Substitutions in a minibinder against 3-hydroxyacyl-ACP dehydratase

Target, from Campylobacterota: MIDFPIPHIPPIKFVDSLISSDEKNASVKIKFDQIPTIGMLVEAAAQSSSGIDDGNKEKIQMGFLIALKNIKLLEEPLSKEYILNIHLDHKIENFKSFSFIVLDNDKKVASGSISISLEEV

Starting 64-residue binder: MRKKVIELNLKLSKEEIEEVKKLMKEGYQPFFAFKNGKFIIVFYSKNGEIKEIEIKESVKNVII

The predicted pose of the binder on its target:
Amino acid sequence: MIDFPIPHIPPIKFVDSLISSDEKNASVKIKFDQIPTIGMLVEAAAQSSSGIDDGNKEKIQMGFLIALKNIKLLEEPLSKEYILNIHLDHKIENFKSFSFIVLDNDKKVASGSISISLEEV
Amino acid sequence: MRKKVIELNLKLSKEEIEEVKKLMKEGYQPFFAFKNGKFIIVFYSKNGEIKEIEIKESVKNVII
């Protein structure tokens, strides 16, 4: 992992396309310009959570990670492209918790849970 | 060992959450990063300025 040489790109977008979604789940194709670190995979999970359509579409919100739980790197990342499956576990007020798994084809590369605080923009 | 499972847990403190919210209201976009063995939040402004916050409460466990 290079030590953060991003001179110009906010935001960094790792989500490429939405494969499928419903009110509790999304399957997202994620892409990176390099072999990702676990931190990049976690950020991709956070970005992918916006693909879950829970019926609240009238407000523009930005989320940021406030907690990571049981984040596991199960295999060495060897690809620049993955499928990320994410599930909405719980929501209370402006907080949402999700569980995710990152797949390289059918191989599990990473998994875990994240909590996001949603803020109005 | 490449197949060694690494388990990470992290929770932002209330103070860290408020700092992120403050910077977001000032127009910074936060994003999660891993640098020098630590989780950090990196902030980009629309003018290309960069700020970093190191997250103090993190727990790293190695499961073999």

The site centred on target residues F64 to L73, a mostly strand segment that paired with the binder's first strand. The binder's helix covered target M62, F64 and I66, and its second strand reached target I12 and E43. All structures and outcomes here are model predictions and may not reflect real binding. Each round placed substitutions on the template, the best binder so far.

In round 1, K21E+F31Y+F39Q scored below the starting design. Binder K21, in the helix, had formed a salt bridge with target E119, while strand residues F31 and F39 had met target I12 and G39, respectively. No reliable complex was predicted. Placing glutamate opposite E119 was a plausible cause, although untested alone.

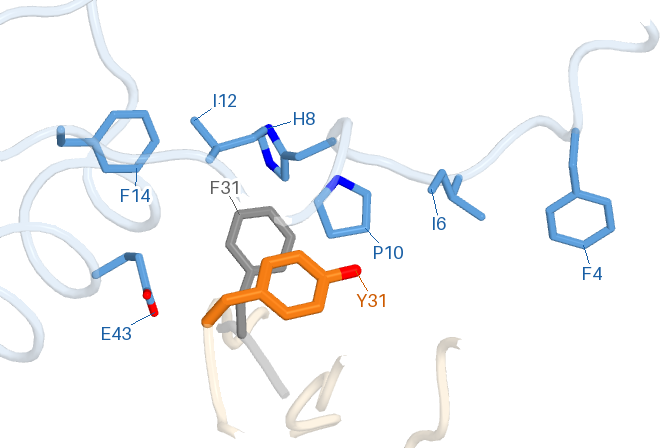
F31Y near target H8, I12, F14 and E43, with the old side chain gray, the new one orange and target residues blue. In every panel, a dashed line is a polar contact in that particular model; the description keeps to bonds found in a majority of the models.

Round 2, L10A+E57T, gave a far better predicted binder and became the template. In the first strand, A10 kept the backbone hydrogen bond to target L68 with less side-chain packing, and position 57 made no lasting contact. Binder E7 gained a salt bridge to target K72 and binder K3 bonded to the target L74 backbone, though I6 lost its bond to target L73. The smaller alanine may have let the strand settle differently.

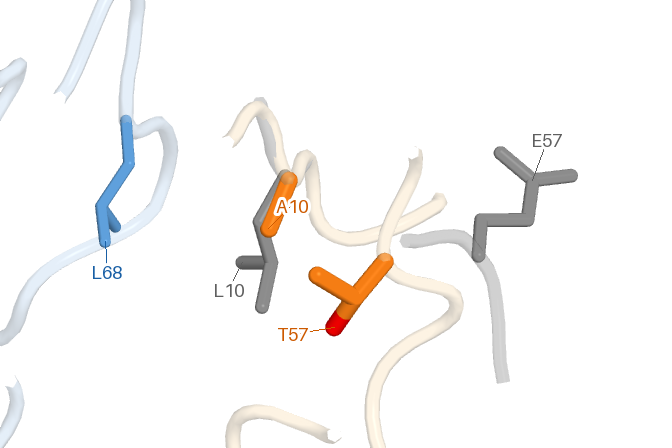
L10A+E57T, with target L68.

K3R+L12M+Y44F, in round 3, scored far below the template. Binder K3 had bonded to target L74 and E75, loop residue L12 had packed against target I66, and Y44 had grazed target P10. The model could not place the variant reliably, leaving the cost of these conservative changes unexplained.

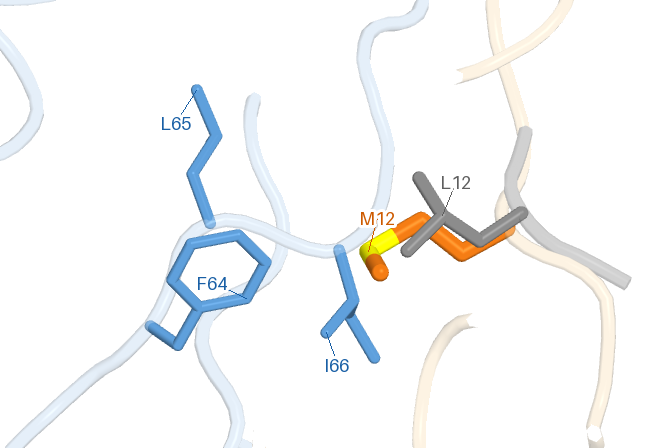
L12M beside target F64, L65 and I66.

Round 4 tested I6L+E7V, which was predicted to bind far more weakly. Both positions lay in the pairing strand, where I6 had made only marginal contact and E7 had formed the salt bridge with target K72. No dependable pose emerged, but valine could offer that lysine no polar partner.

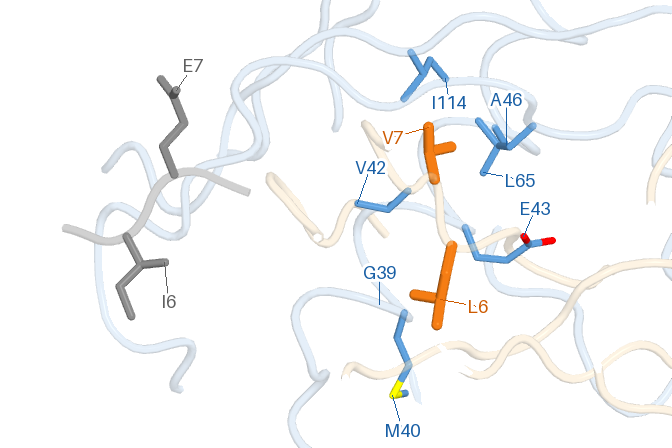
I6L+E7V laid onto the template's pose, with target residues including V42, E43 and L65.

In round 5, E7Q+F31A+I64V was a much poorer predicted binder. Q7 traded the salt bridge for a hydrogen bond to target N70, and A31 no longer reached target F14. At the binder's C-terminus, V64 lost a light contact with target L74, and V62 left target K72. Responsibility could not be assigned among these losses.

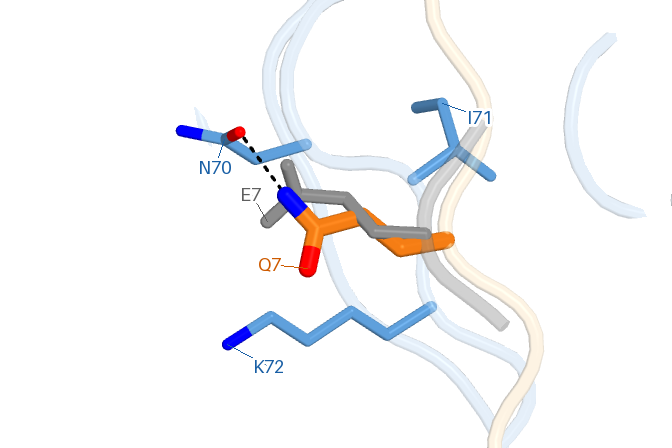
E7Q beside target N70, I71 and K72.

E7Q+L8Y scored above the template in round 6 and was carried forward. Q7 again bonded to target N70, so the salt bridge was evidently dispensable. Y8 gave up leucine's contact with target I38 but packed on I71 and added a backbone bond to N70, while binder F39 took over I38. Fuller strand pairing probably helped.

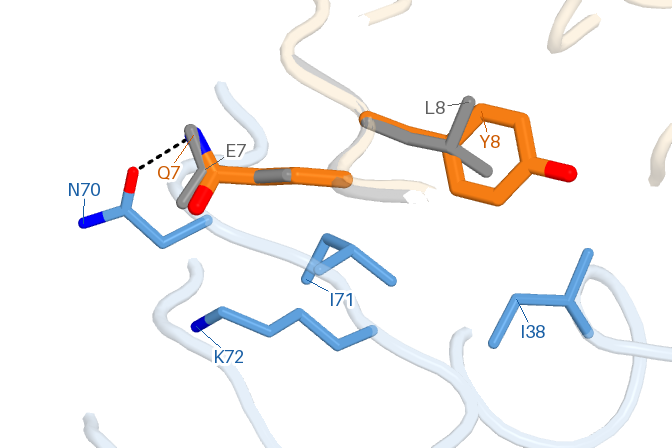
E7Q+L8Y with target I38, N70, I71 and K72.

Round 7 introduced F31A+F32A+I64V, which was predicted to bind more tightly and became the template. The second-strand alanines shed contacts with target I12, F14, L65 and L68 but stayed against E43, with the backbone bond from position 32 intact. V64 now packed on target K72 and L74, and binder Q29 on target M62. Removing both rings may have eased the fit. F31A and I64V had also featured in round 5, so their value appeared to depend on context.

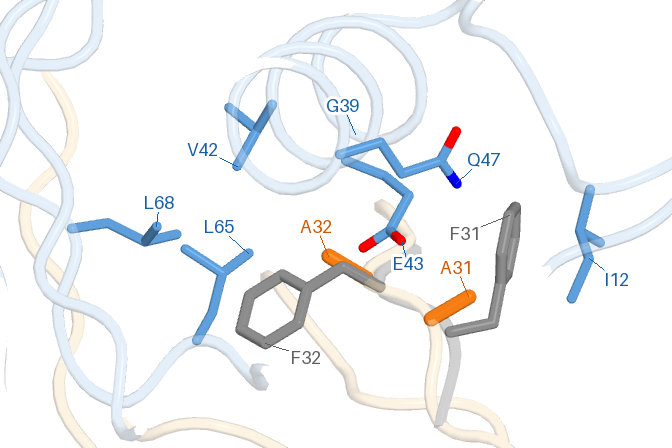
F31A+F32A with target I12, E43, L65 and L68.

N9Q+A31R+V64D, in round 8, was a poorer predicted binder. The longer Q9 lost the first strand's hydrogen bond to the target N70 backbone. R31 bonded to target H8, and D64 formed a salt bridge with target K72 but left L74. These polar gains apparently did not offset the losses, which included binder Q29's contact with target M62.

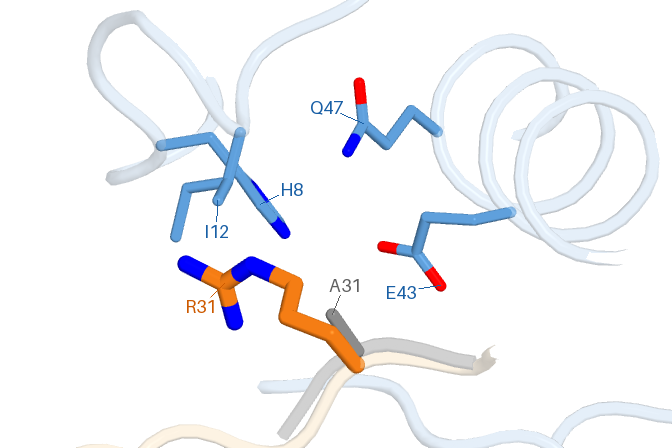
A31R with target H8, I12, E43 and Q47.

In round 9, V5I+F39L+V62L scored far below the template. In the third strand, F39 had spanned target I38, G39, V42 and L68, whereas leucine reached only L68, suggesting that this nonpolar patch suited a broad ring. I5 added contact with target L74, but L62 loosened from target K72, and binder K3 lost its bond to L74.

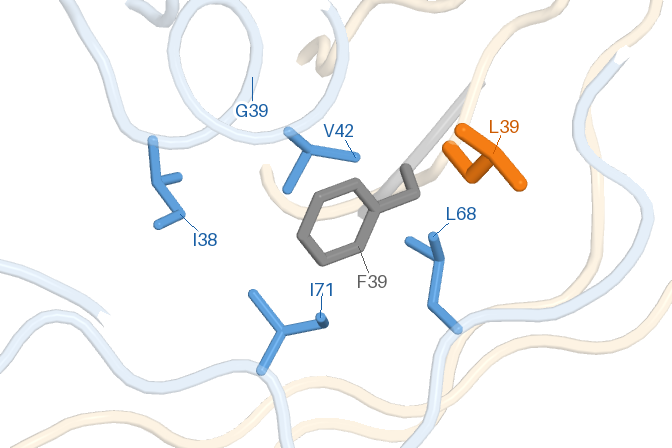
F39L with target I38, G39, V42 and L68.

Much weaker binding was predicted for I6W+Q7S+Y8E in round 10. Along the pairing strand, W6 gained packing on target I38 and L73, but the short S7 lost the bond to target N70. E8 kept its backbone bonds while exchanging target I71 for L68, probably a poor neighbour for a charge. Binder V64 also lost its contacts.

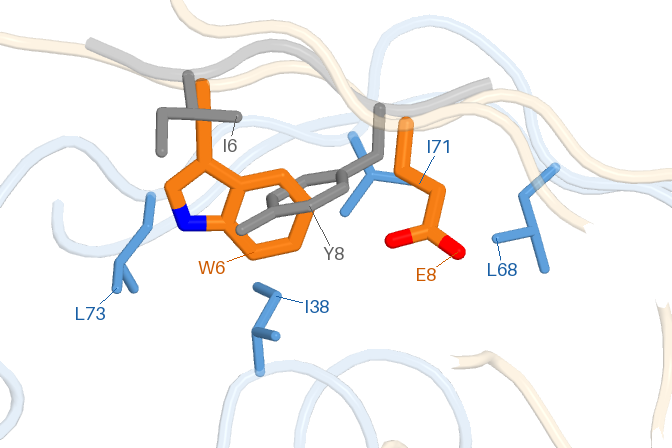
I6W+Y8E with target I38, L68, I71 and L73.

Round 11, A31D+F34S, scored below the template. In the second strand, D31 put a negative charge beside target E43, and S34 replaced packing on target I38 with a hydrogen bond to the G39 backbone. Repulsion and lost nonpolar contact could both have contributed.

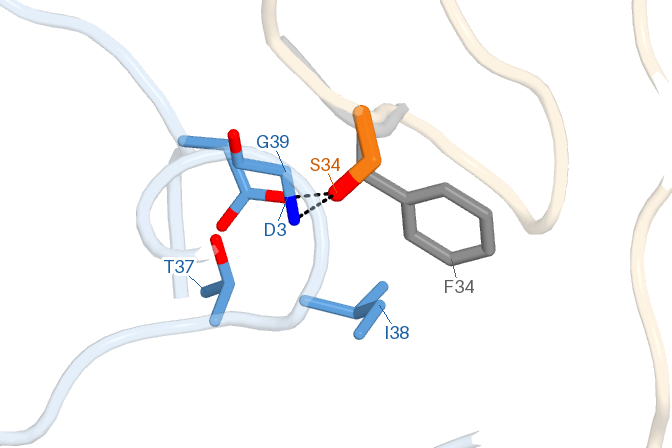
F34S with target T37, I38 and G39.

K11L+P30Y was a far poorer predicted binder in round 12. First-strand K11 had only brushed target I66 and A67, and second-strand P30 had lain lightly against target E43, M62 and F64. With no reliable pose for the variant, the contacts offered no explanation.

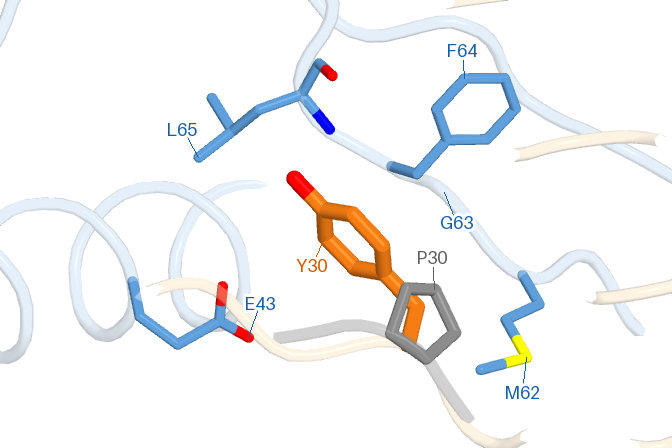
P30Y laid onto the template's pose, with target E43, M62 and F64.

In round 13, A10M+L12F was predicted to bind far more weakly. Both residues kept their backbone bonds and packing, at target L68 and I66 respectively, and F12 also reached target L65. Binder A32, however, lost its packing on target E43. As in round 2, the design with the smaller residue at position 10 fared better, suggesting limited room.

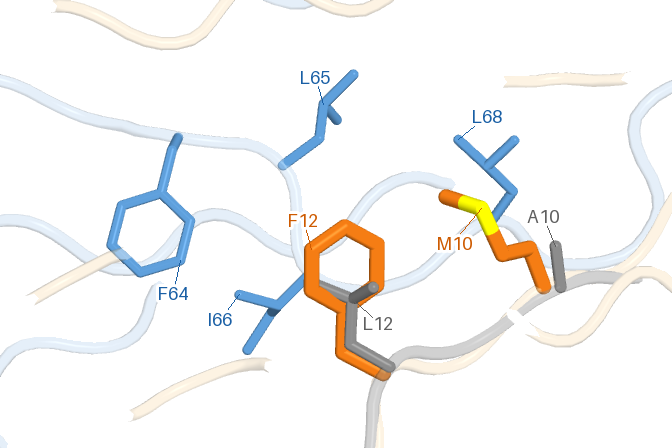
A10M+L12F with target F64, L65, I66 and L68.

Round 14, K21R+Y44F+V62L, scored far below the template. Binder K21 had contacted target F64 and E119, Y44 target I12, and V62 target K72. Although charge and nonpolar character were preserved, no reliable complex was obtained. Y44F and V62L had each appeared in an earlier low-scoring variant, but neither was isolated.

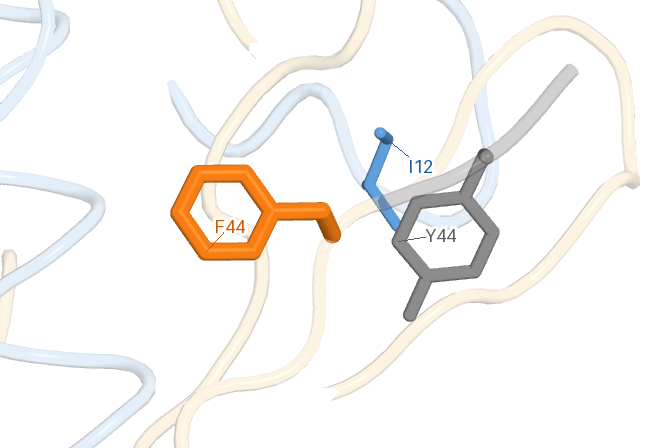
Y44F laid onto the template's pose, with target I12.

V5I+A33V+I41K gave a much poorer predicted binder in round 15. I5 stayed on target K72, V33 remained marginal at target G39, and third-strand K41 bonded to the target L65 backbone. Binder P30 gained a bond to target H8, but A32, F39 and V64 lost packing on target E43, I38 and K72, respectively. The larger side chains may have shifted the sheet.

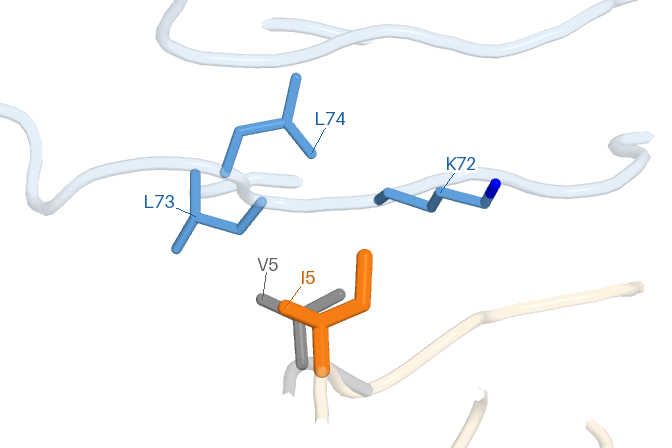
V5I with target K72, L73 and L74.

In round 16, I6L+Q29I+Y44T scored above the template and replaced it. Second-strand I29 packed on target P7 and H8, where glutamine had met M62, and binder P30 gained a backbone bond to H8. T44 gave up target I12, and L6 remained marginal. Engaging the target's N-terminal loop was the likeliest benefit, and the tolerance of I6L pointed to E7V as the liability in round 4.

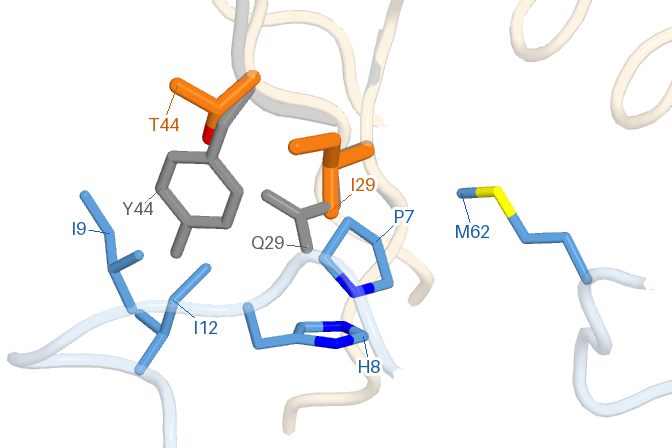
Q29I+Y44T with target P7, H8, I12 and M62.

N9D+Y28F+N36D scored about level with the template in round 17 and was not kept. D9 retained the bond to the target N70 backbone, unlike glutamine in round 8, suggesting that length mattered more than charge here. Loop positions 28 and 36 made no lasting target contact before or after.

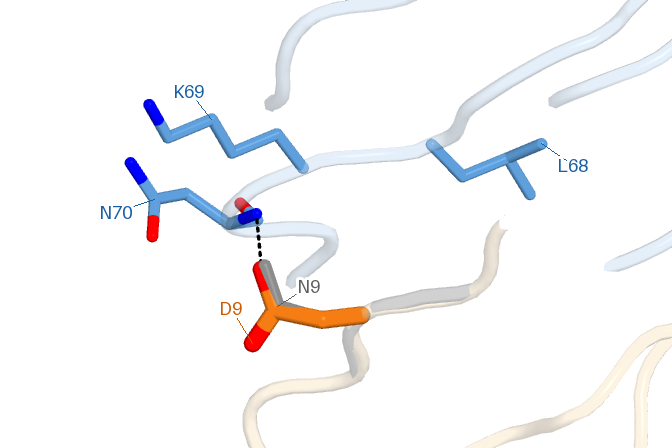
N9D with target L68, K69 and N70.

The best design was that of round 16, which scored far above the start and had a confidently predicted interface. It carried I6L+E7Q+L8Y+L10A+Q29I+F31A+F32A+Y44T+E57T+I64V.

Final binder: MRKKVLQYNAKLSKEEIEEVKKLMKEGYIPAAAFKNGKFIIVFTSKNGEIKEIEIKTSVKNVIV

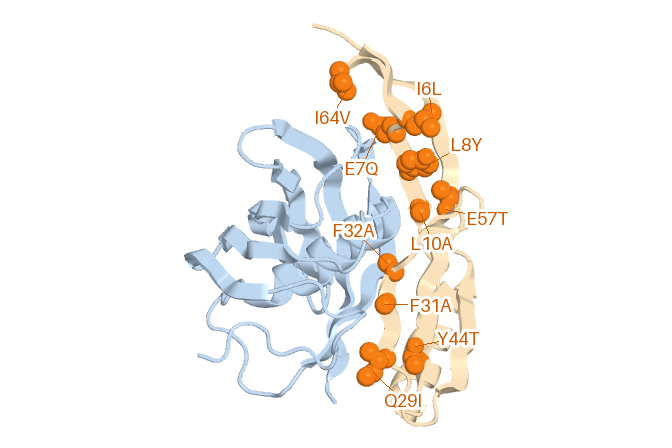
The final complex, with the target pale blue, the binder pale orange and side chains that differ from the start as orange spheres.

Overall, the predictions favored backbone pairing from binder positions 8, 10 and 12 to target I66 through I71, with glutamine at 7, tyrosine at 8, a short hydrogen-bonding residue at 9, alanine at 10 and leucine at 12. Nonpolar I17, V20 and M24 in the binder's helix covered the patch around target F64, while binder K21 and K3 paired with target E119 and E75. The best design also had isoleucine at 29 against target P7 and H8, alanines at 31 and 32 against E43, phenylalanines at 34 and 39 against I38, and valines at 5, 62 and 64 around K72. Although no substitution was tested alone, the predictions disfavored acidic residues facing target E43 or E119, added bulk at binder positions 10 and 12, and trading nonpolar packing for scattered polar contacts.